The target is a DUF4440 domain-containing protein from Streptomyces, and the binder is a minibinder of 71 residues built from three helices.

Target sequence: MSSTLEELTRAAEEHGRLYVEAFNAGDVDVLKAMYTEDAVSVWEPGNPLTGKEREASLAEFVAQKPKMTATLREAHVTSNTALLVVDWAIDISTPEGDEHLEGTGLDVLRLGPDGKWRFAIDNPFGAES

Starting binder sequence: EEELEELLRGGYGLQIALMIAYQRFRKQVRKVLRKYPGPEDAEIAEREIARLRREYRRLRRRFRRIKEELQ

Co-folded model of the target and the binder:
Amino acid sequence: MSSTLEELTRAAEEHGRLYVEAFNAGDVDVLKAMYTEDAVSVWEPGNPLTGKEREASLAEFVAQKPKMTATLREAHVTSNTALLVVDWAIDISTPEGDEHLEGTGLDVLRLGPDGKWRFAIDNPFGAES
Amino acid sequence: EEELEELLRGGYGLQIALMIAYQRFRKQVRKVLRKYPGPEDAEIAEREIARLRREYRRLRRRFRRIKEELQ
Repeated sequence: MSSTLEELTRAAEEHGRLYVEAFNAGDVDVLKAMYTEDAVSVWEPGNPLTGKEREASLAEFVAQKPKMTATLREAHVTSNTALLVVDWAIDISTPEGDEHLEGTGLDVLRLGPDGKWRFAIDNPFGAES
Repeated sequence: EEELEELLRGGYGLQIALMIAYQRFRKQVRKVLRKYPGPEDAEIAEREIARLRREYRRLRRRFRRIKEELQ
């Protein structure tokens, strides 16, 4: 193994920080590159989003110019898989008023052949039910 | 929930509206658990949560139907 588990853990933590930065910047292309091709987003239980629907939903969300904060509570990292427990909050201004979302996610990253972590499963309410 | 329906009819994303609805459901469940925290109140808490879950599921179906109408 060319990287230590400590190095892989730091990279997984950095993935989270870069994601929040890109999300808040509205940088949809950077965000899309941070997912695996077969990624699944579960923004509510029982409703998995994949493929074009997942990408369109992410783009629509980011277009609302939301503001996210996140704190990594736990990271469990292997040589090619990471399980993250993330406390997050998002504020959105809409024509109908302000919305505040918050939760604790249970996210899975996969290490690509290029050595970069990407979301395989984006599960923002996964640690709460 | 009328607010979220208006957003959908105005072109707001279905998945975002569903996410907001789920968040509101979660908040209501937490209120029930705070009101009925002990094992002596478990049956009441379970009934209230089941009611809230049915209401949330109905809202999900309504939102999907609205979005289908707008296609």

The structures described here, and the verdicts on which design binds better, are computed predictions; none has been measured.

In the starting model the binder lies across a site that is both greasy and acidic. Its second helix makes most of the contacts. Met19 reaches a hydrophobic patch of target residues Trp43, Trp88, Leu101, Pro124 and Phe125, while Ile16 packs against Glu60 and Phe61. Tyr22 covers Glu44, Pro45 and Phe125. Gln15 hydrogen-bonds to Asn47 and Glu53, Gln23 and Arg26 hydrogen-bond to the backbone of Glu102, and Arg24 forms a salt bridge with Glu99. From the third helix, Tyr56, Arg60 and Arg64 reach Glu44 and Asn47. The first helix sits beside the target's Thr94–Glu99 stretch: Leu7 packs there, and Glu3 and Glu6 lie near Glu99 and Glu96. Tyr12, in the loop between the first two helices, rests on Gln64 and Thr94.

The first trial makes the substitution Tyr12→Thr, in that loop. Predicted binding is essentially unchanged, and the starting design remains the best design so far. The tyrosine packs on the target's Gln64 and Thr94; the much smaller threonine has only slight contact with them and with Pro95. Elsewhere Arg30 gains a salt bridge with Glu102, while Met19 loses Trp88 and Tyr22 loses Glu44. These shifts may offset one another, though the contacts do not settle the matter.

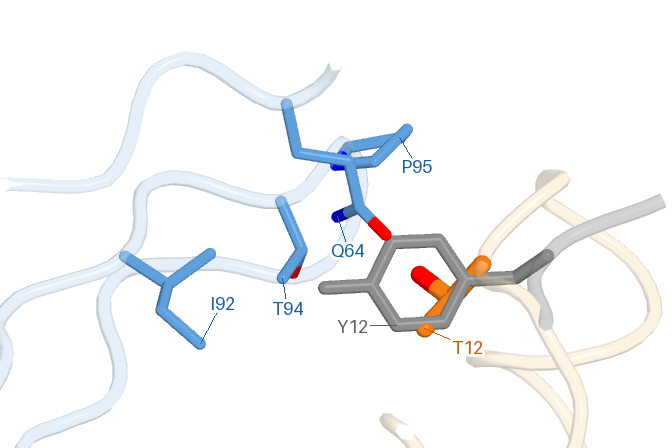
Tyr12→Thr, with the old side chain in gray, the new one in orange and target residues Gln64, Ile92, Thr94 and Pro95 in blue. Dashes in these pictures mark polar contacts in a single prediction; some don't hold up in repeat predictions, and the text doesn't count them.

The next trial moves to the third helix, with Arg60→His. The result is inferior by the score, so the substitution is not kept. Arg60 packs on the target's Glu44 and forms a salt bridge with it; the histidine makes only light contact with Glu44 and its neighbours Pro45, Gly46 and Asn47. A likely reason is the loss of that ion pair, since histidine is shorter and mostly uncharged at neutral pH. Gln15 gains a hydrogen bond to Glu44, which evidently does not compensate.

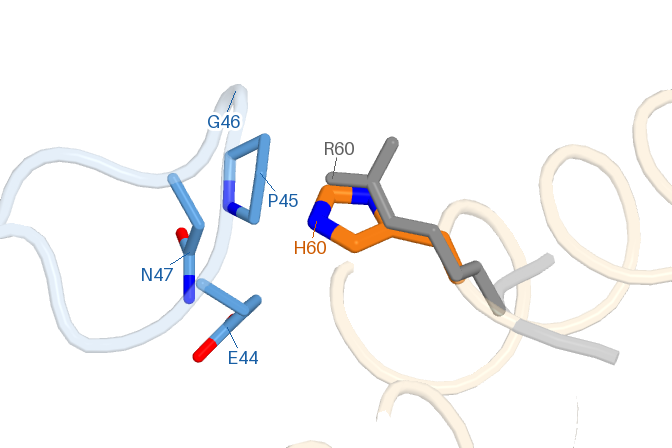
Arg60→His beside target residues Glu44, Pro45, Gly46 and Asn47.

In the third trial the substitution is Glu6→Arg, on the first helix. Predicted binding is improved, and this variant becomes the best design so far. The original glutamate sits close to the target's Glu96, a pairing of like charges. The arginine packs on the same residue and forms a salt bridge with it, so the probable explanation is the exchange of repulsion for attraction. Leu7 also gains contact with Pro95, and Arg30 pairs with Glu102, while Ile20 gives up its packing on Leu101.

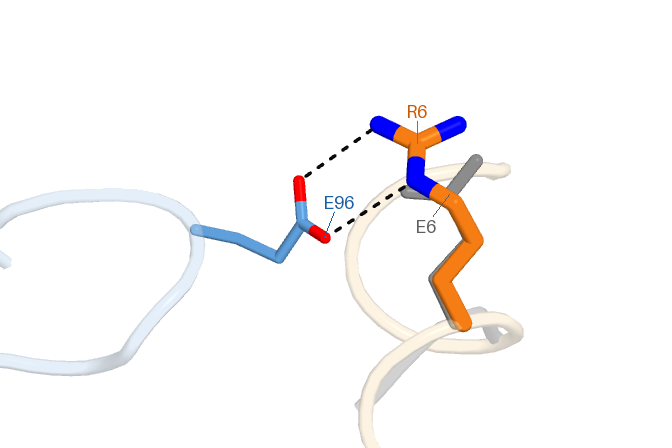
Glu6→Arg facing target residue Glu96.

On this new background, the fourth trial tests Gln23→His in the middle of the second helix. By the score it is neither superior nor inferior in any meaningful way, and Gln23 stays. The glutamine packs on the target's Leu101 and hydrogen-bonds to both the backbone and the side chain of Glu102. The histidine keeps the backbone hydrogen bond and Leu101, loses the side-chain one, and adds packing on Glu102 and Phe125. Histidine, being both polar and aromatic, plausibly replaces what it gives up.

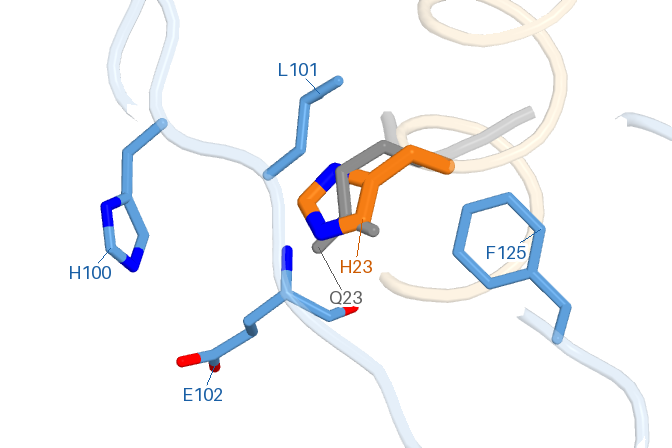
Gln23→His among target residues His100, Leu101, Glu102 and Phe125.

The fifth trial returns to the loop before the second helix, with Gly13→Pro. The change is superior by the score and is carried forward. Glycine has no side chain and only grazes the target's Glu60; proline packs on both Glu60 and Gln64. The added nonpolar surface may account for the gain, and proline's stiffer backbone could also help hold the loop in place.

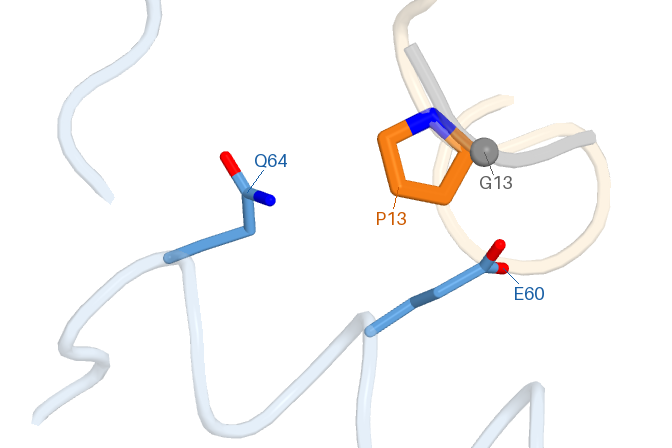
Gly13→Pro next to target residues Glu60 and Gln64.

With Pro13 in place, Gln23→His is tried again. Its predicted binding is once more about level with the best design so far, which stands. The exchange at the target is the same as before: the hydrogen bond to the Glu102 side chain goes, and packing on Glu102 and Phe125 arrives. Around it, Arg30 switches its salt bridge from Glu102 to Glu128, and Arg26 loses its hydrogen bond to the Glu102 backbone. That the result repeats on a second background suggests this position tolerates either polar side chain.

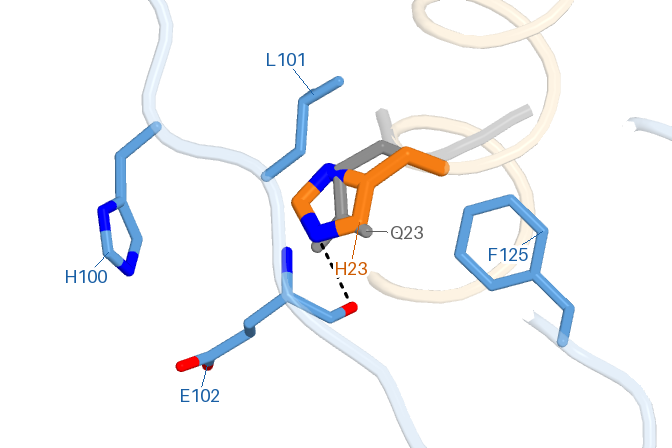
Gln23→His on the Pro13 background, with target residues His100, Leu101, Glu102 and Phe125.

The seventh trial reverses a charge near the start of the first helix, Glu2→Lys. Predicted binding is unchanged, and Glu2 is retained. Neither the glutamate nor the lysine holds a lasting contact with the target. A positive charge might be expected to suit an acidic surface, but here it probably sits too far from any partner to matter.

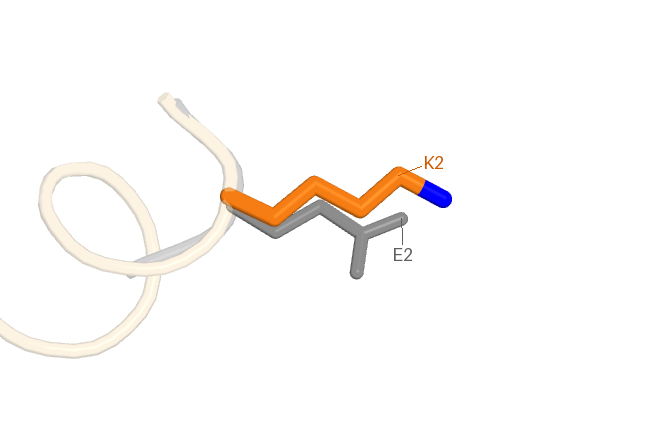
Glu2→Lys, where no target residue is close enough to be drawn.

One position along, the eighth trial makes the substitution Glu3→Gln. The score barely separates the two, and the best design so far is kept. Glu3 packs on the target's Glu96; the glutamine packs there too and adds a hydrogen bond to that residue's backbone. Removing a negative charge and gaining a hydrogen bond both look favourable on paper, yet the prediction gives them no visible credit, and the contacts do not say why.

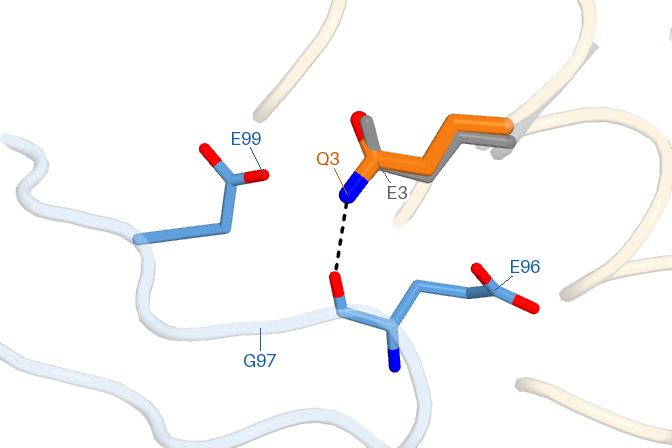
Glu3→Gln near target residues Glu96, Gly97 and Glu99.

The ninth trial replaces an aromatic residue of the second helix, Tyr22→Arg. Predicted binding is reduced by a wide margin, and the substitution is rejected. Tyr22 packs on the target's Glu44, Pro45 and Phe125. Arginine still lies against Pro45 and Phe125 but loses Glu44, despite its opposite charge. The damage spreads: Gln15 loses Asn47 and Ser57, and Leu18 loses Glu44. The likeliest reading is that the flat aromatic ring fills this spot in a way a flexible, charged chain cannot.

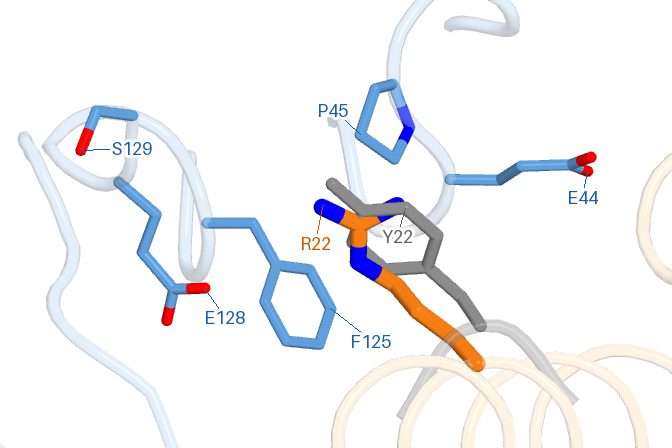
Tyr22→Arg with target residues Glu44, Pro45, Phe125, Glu128 and Ser129.

Arg24→Met is the tenth trial, also on the second helix. It comes out inferior by the score, and Arg24 remains. The arginine forms a salt bridge with the target's Glu99, whereas methionine finds no lasting contact at all. Methionine is a long side chain but carries no charge, so the loss of the ion pair is the natural suspect.

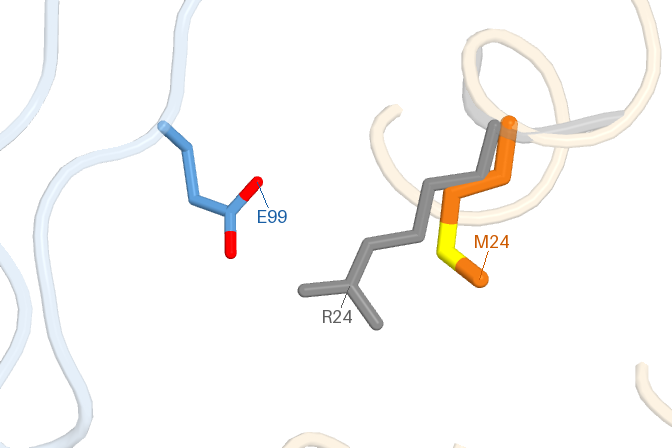
Arg24→Met opposite target residue Glu99.

The eleventh trial revisits the loop with Pro13→Val. Predicted binding is reduced, and the proline stays. Valine packs on the same two target residues, Glu60 and Gln64, so direct contact at this position does not explain the drop. Farther off, Met19 loses Trp88, and Gln23 and Arg30 lose their bonds to Glu102. One possibility is that valine, lacking proline's ring, leaves the loop less firmly held.

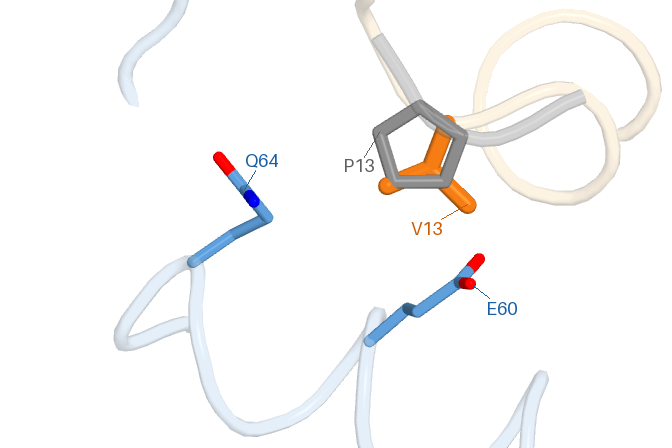
Pro13→Val against target residues Glu60 and Gln64.

Tyr12→His, the twelfth trial, tests the neighbouring loop residue again. This time the variant is inferior by the score, and the best design so far is unaltered. Tyr12 now packs on the target's Gln64, Thr94 and Pro95; histidine keeps only Gln64. Its smaller ring probably covers less of the surface. The earlier threonine also gave up packing without a predicted cost, but that comparison was made on the starting design, before Arg6 and Pro13 were present.

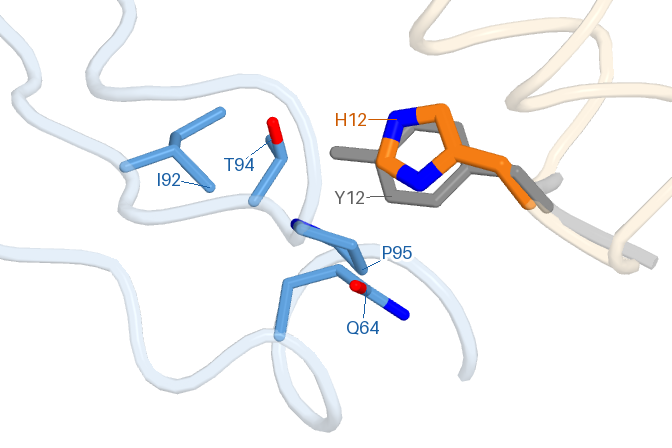
Tyr12→His with target residues Gln64, Ile92, Thr94 and Pro95.

In the thirteenth trial Gln23 gives way to a purely hydrophobic residue, Gln23→Leu. Predicted binding is reduced, and Gln23 is kept. Leucine packs on the target's Leu101 and Phe125 but loses both hydrogen bonds to Glu102, and Arg26 loses its own bond to that residue's backbone. Histidine, which retains one of position 23's hydrogen bonds, carried no such penalty, so the lost polarity is a reasonable explanation.

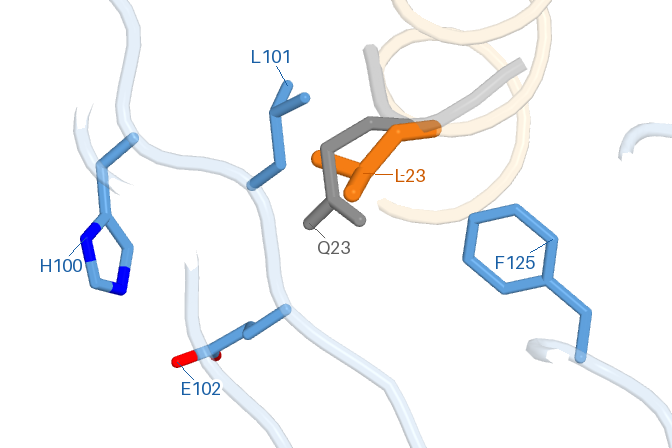
Gln23→Leu among target residues His100, Leu101, Glu102 and Phe125.

The fourteenth trial places a polar ring on the second helix, Ile20→His. The outcome is a near tie, and Ile20 stays. Isoleucine packs on the target's Glu99; histidine does the same and adds Leu101. Nearby contacts are reshuffled, with Leu7 trading Pro95 for Glu99 and Tyr12 trading Gln64 for Ile92. The similar amount of packing before and after fits the lack of change.

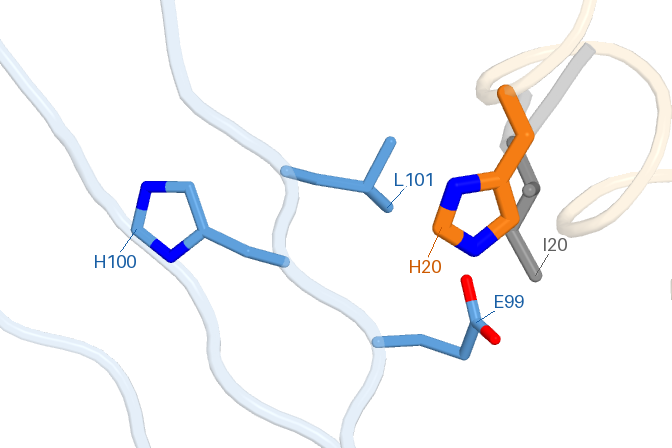
Ile20→His near target residues Glu99, His100 and Leu101.

Arg24→Val, the fifteenth trial, puts a short hydrophobic side chain where methionine was tested. Predicted binding is far worse, and the arginine is retained. The salt bridge with the target's Glu99 disappears and valine, like methionine, makes no lasting contact in its place. Gln23 and Arg30 also lose bonds to Glu102, and Tyr12 loses Gln64. The missing charge plausibly underlies both failures at this position, with the wider losses perhaps deepening this one.

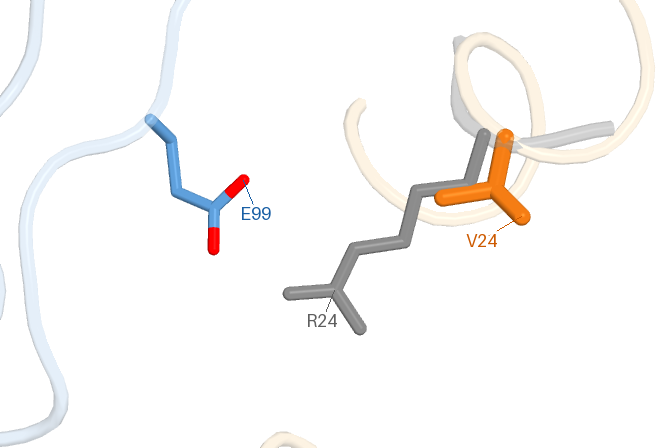
Arg24→Val opposite target residue Glu99.

The sixteenth trial enlarges a hydrophobic residue on the first helix, Leu7→Tyr. It is inferior by the score and is not adopted. Leu7 packs on the target's Thr94, Pro95 and Glu96; tyrosine keeps the last two but loses Thr94. Arg6 loses its salt bridge with Glu96, though Arg24 gains one there, and Tyr12 comes away from Gln64 and Thr94. The bulkier ring probably crowds its neighbours.

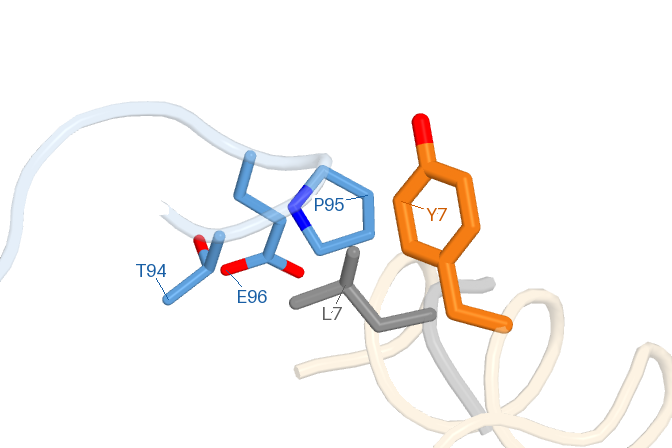
Leu7→Tyr beside target residues Thr94, Pro95 and Glu96.

The overall best is therefore the design carrying Glu6→Arg and Gly13→Pro, and its predicted binding is far better than that of the starting design.

Final binder sequence: EEELERLLRGGYPLQIALMIAYQRFRKQVRKVLRKYPGPEDAEIAEREIARLRREYRRLRRRFRRIKEELQ

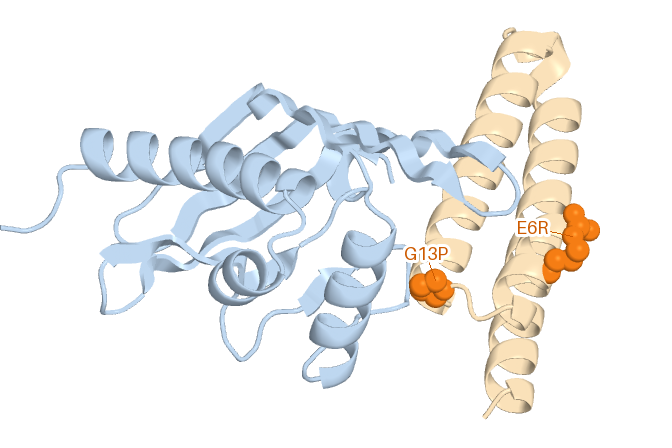
The whole final complex, with the target in pale blue, the binder in pale orange and the side chains that differ from the start as orange spheres.

Taken together, the predictions favor a binder that matches this target's mixture of acidic and hydrophobic surface. The clearest demand is for positive charge placed within reach of a particular glutamate. Arg6 answers Glu96, Arg24 answers Glu99 and Arg60 answers Glu44; a glutamate at position 6, methionine or valine at 24, and histidine at 60 all score worse. Charge with no partner earns nothing, as lysine at position 2 shows.

The hydrophobic part of the site calls for side chains of the right shape. Tyrosine is strongly preferred to arginine at position 22, against Glu44, Pro45 and Phe125, and leucine to tyrosine at position 7, against Thr94, Pro95 and Glu96. Met19 spans Trp43, Phe61, Trp88, Leu101 and Phe125 in the final model, but it is never substituted, so its importance is inferred from contacts alone.

Position 23, beside Leu101 and Glu102, favors a side chain that can both pack and hydrogen-bond: glutamine and histidine serve about equally, leucine less well. In the loop, proline at position 13 outscores both glycine and valine. Tyrosine at position 12 outscores histidine in the improved design, although threonine matched it in the original, so its value may depend on its surroundings. Positions 3 and 20 tolerate the single change tried at each.

What the predictions advise against is leaving a negative charge beside Glu96, removing an arginine from its glutamate partner, or trading polar contact with Glu102 for grease alone.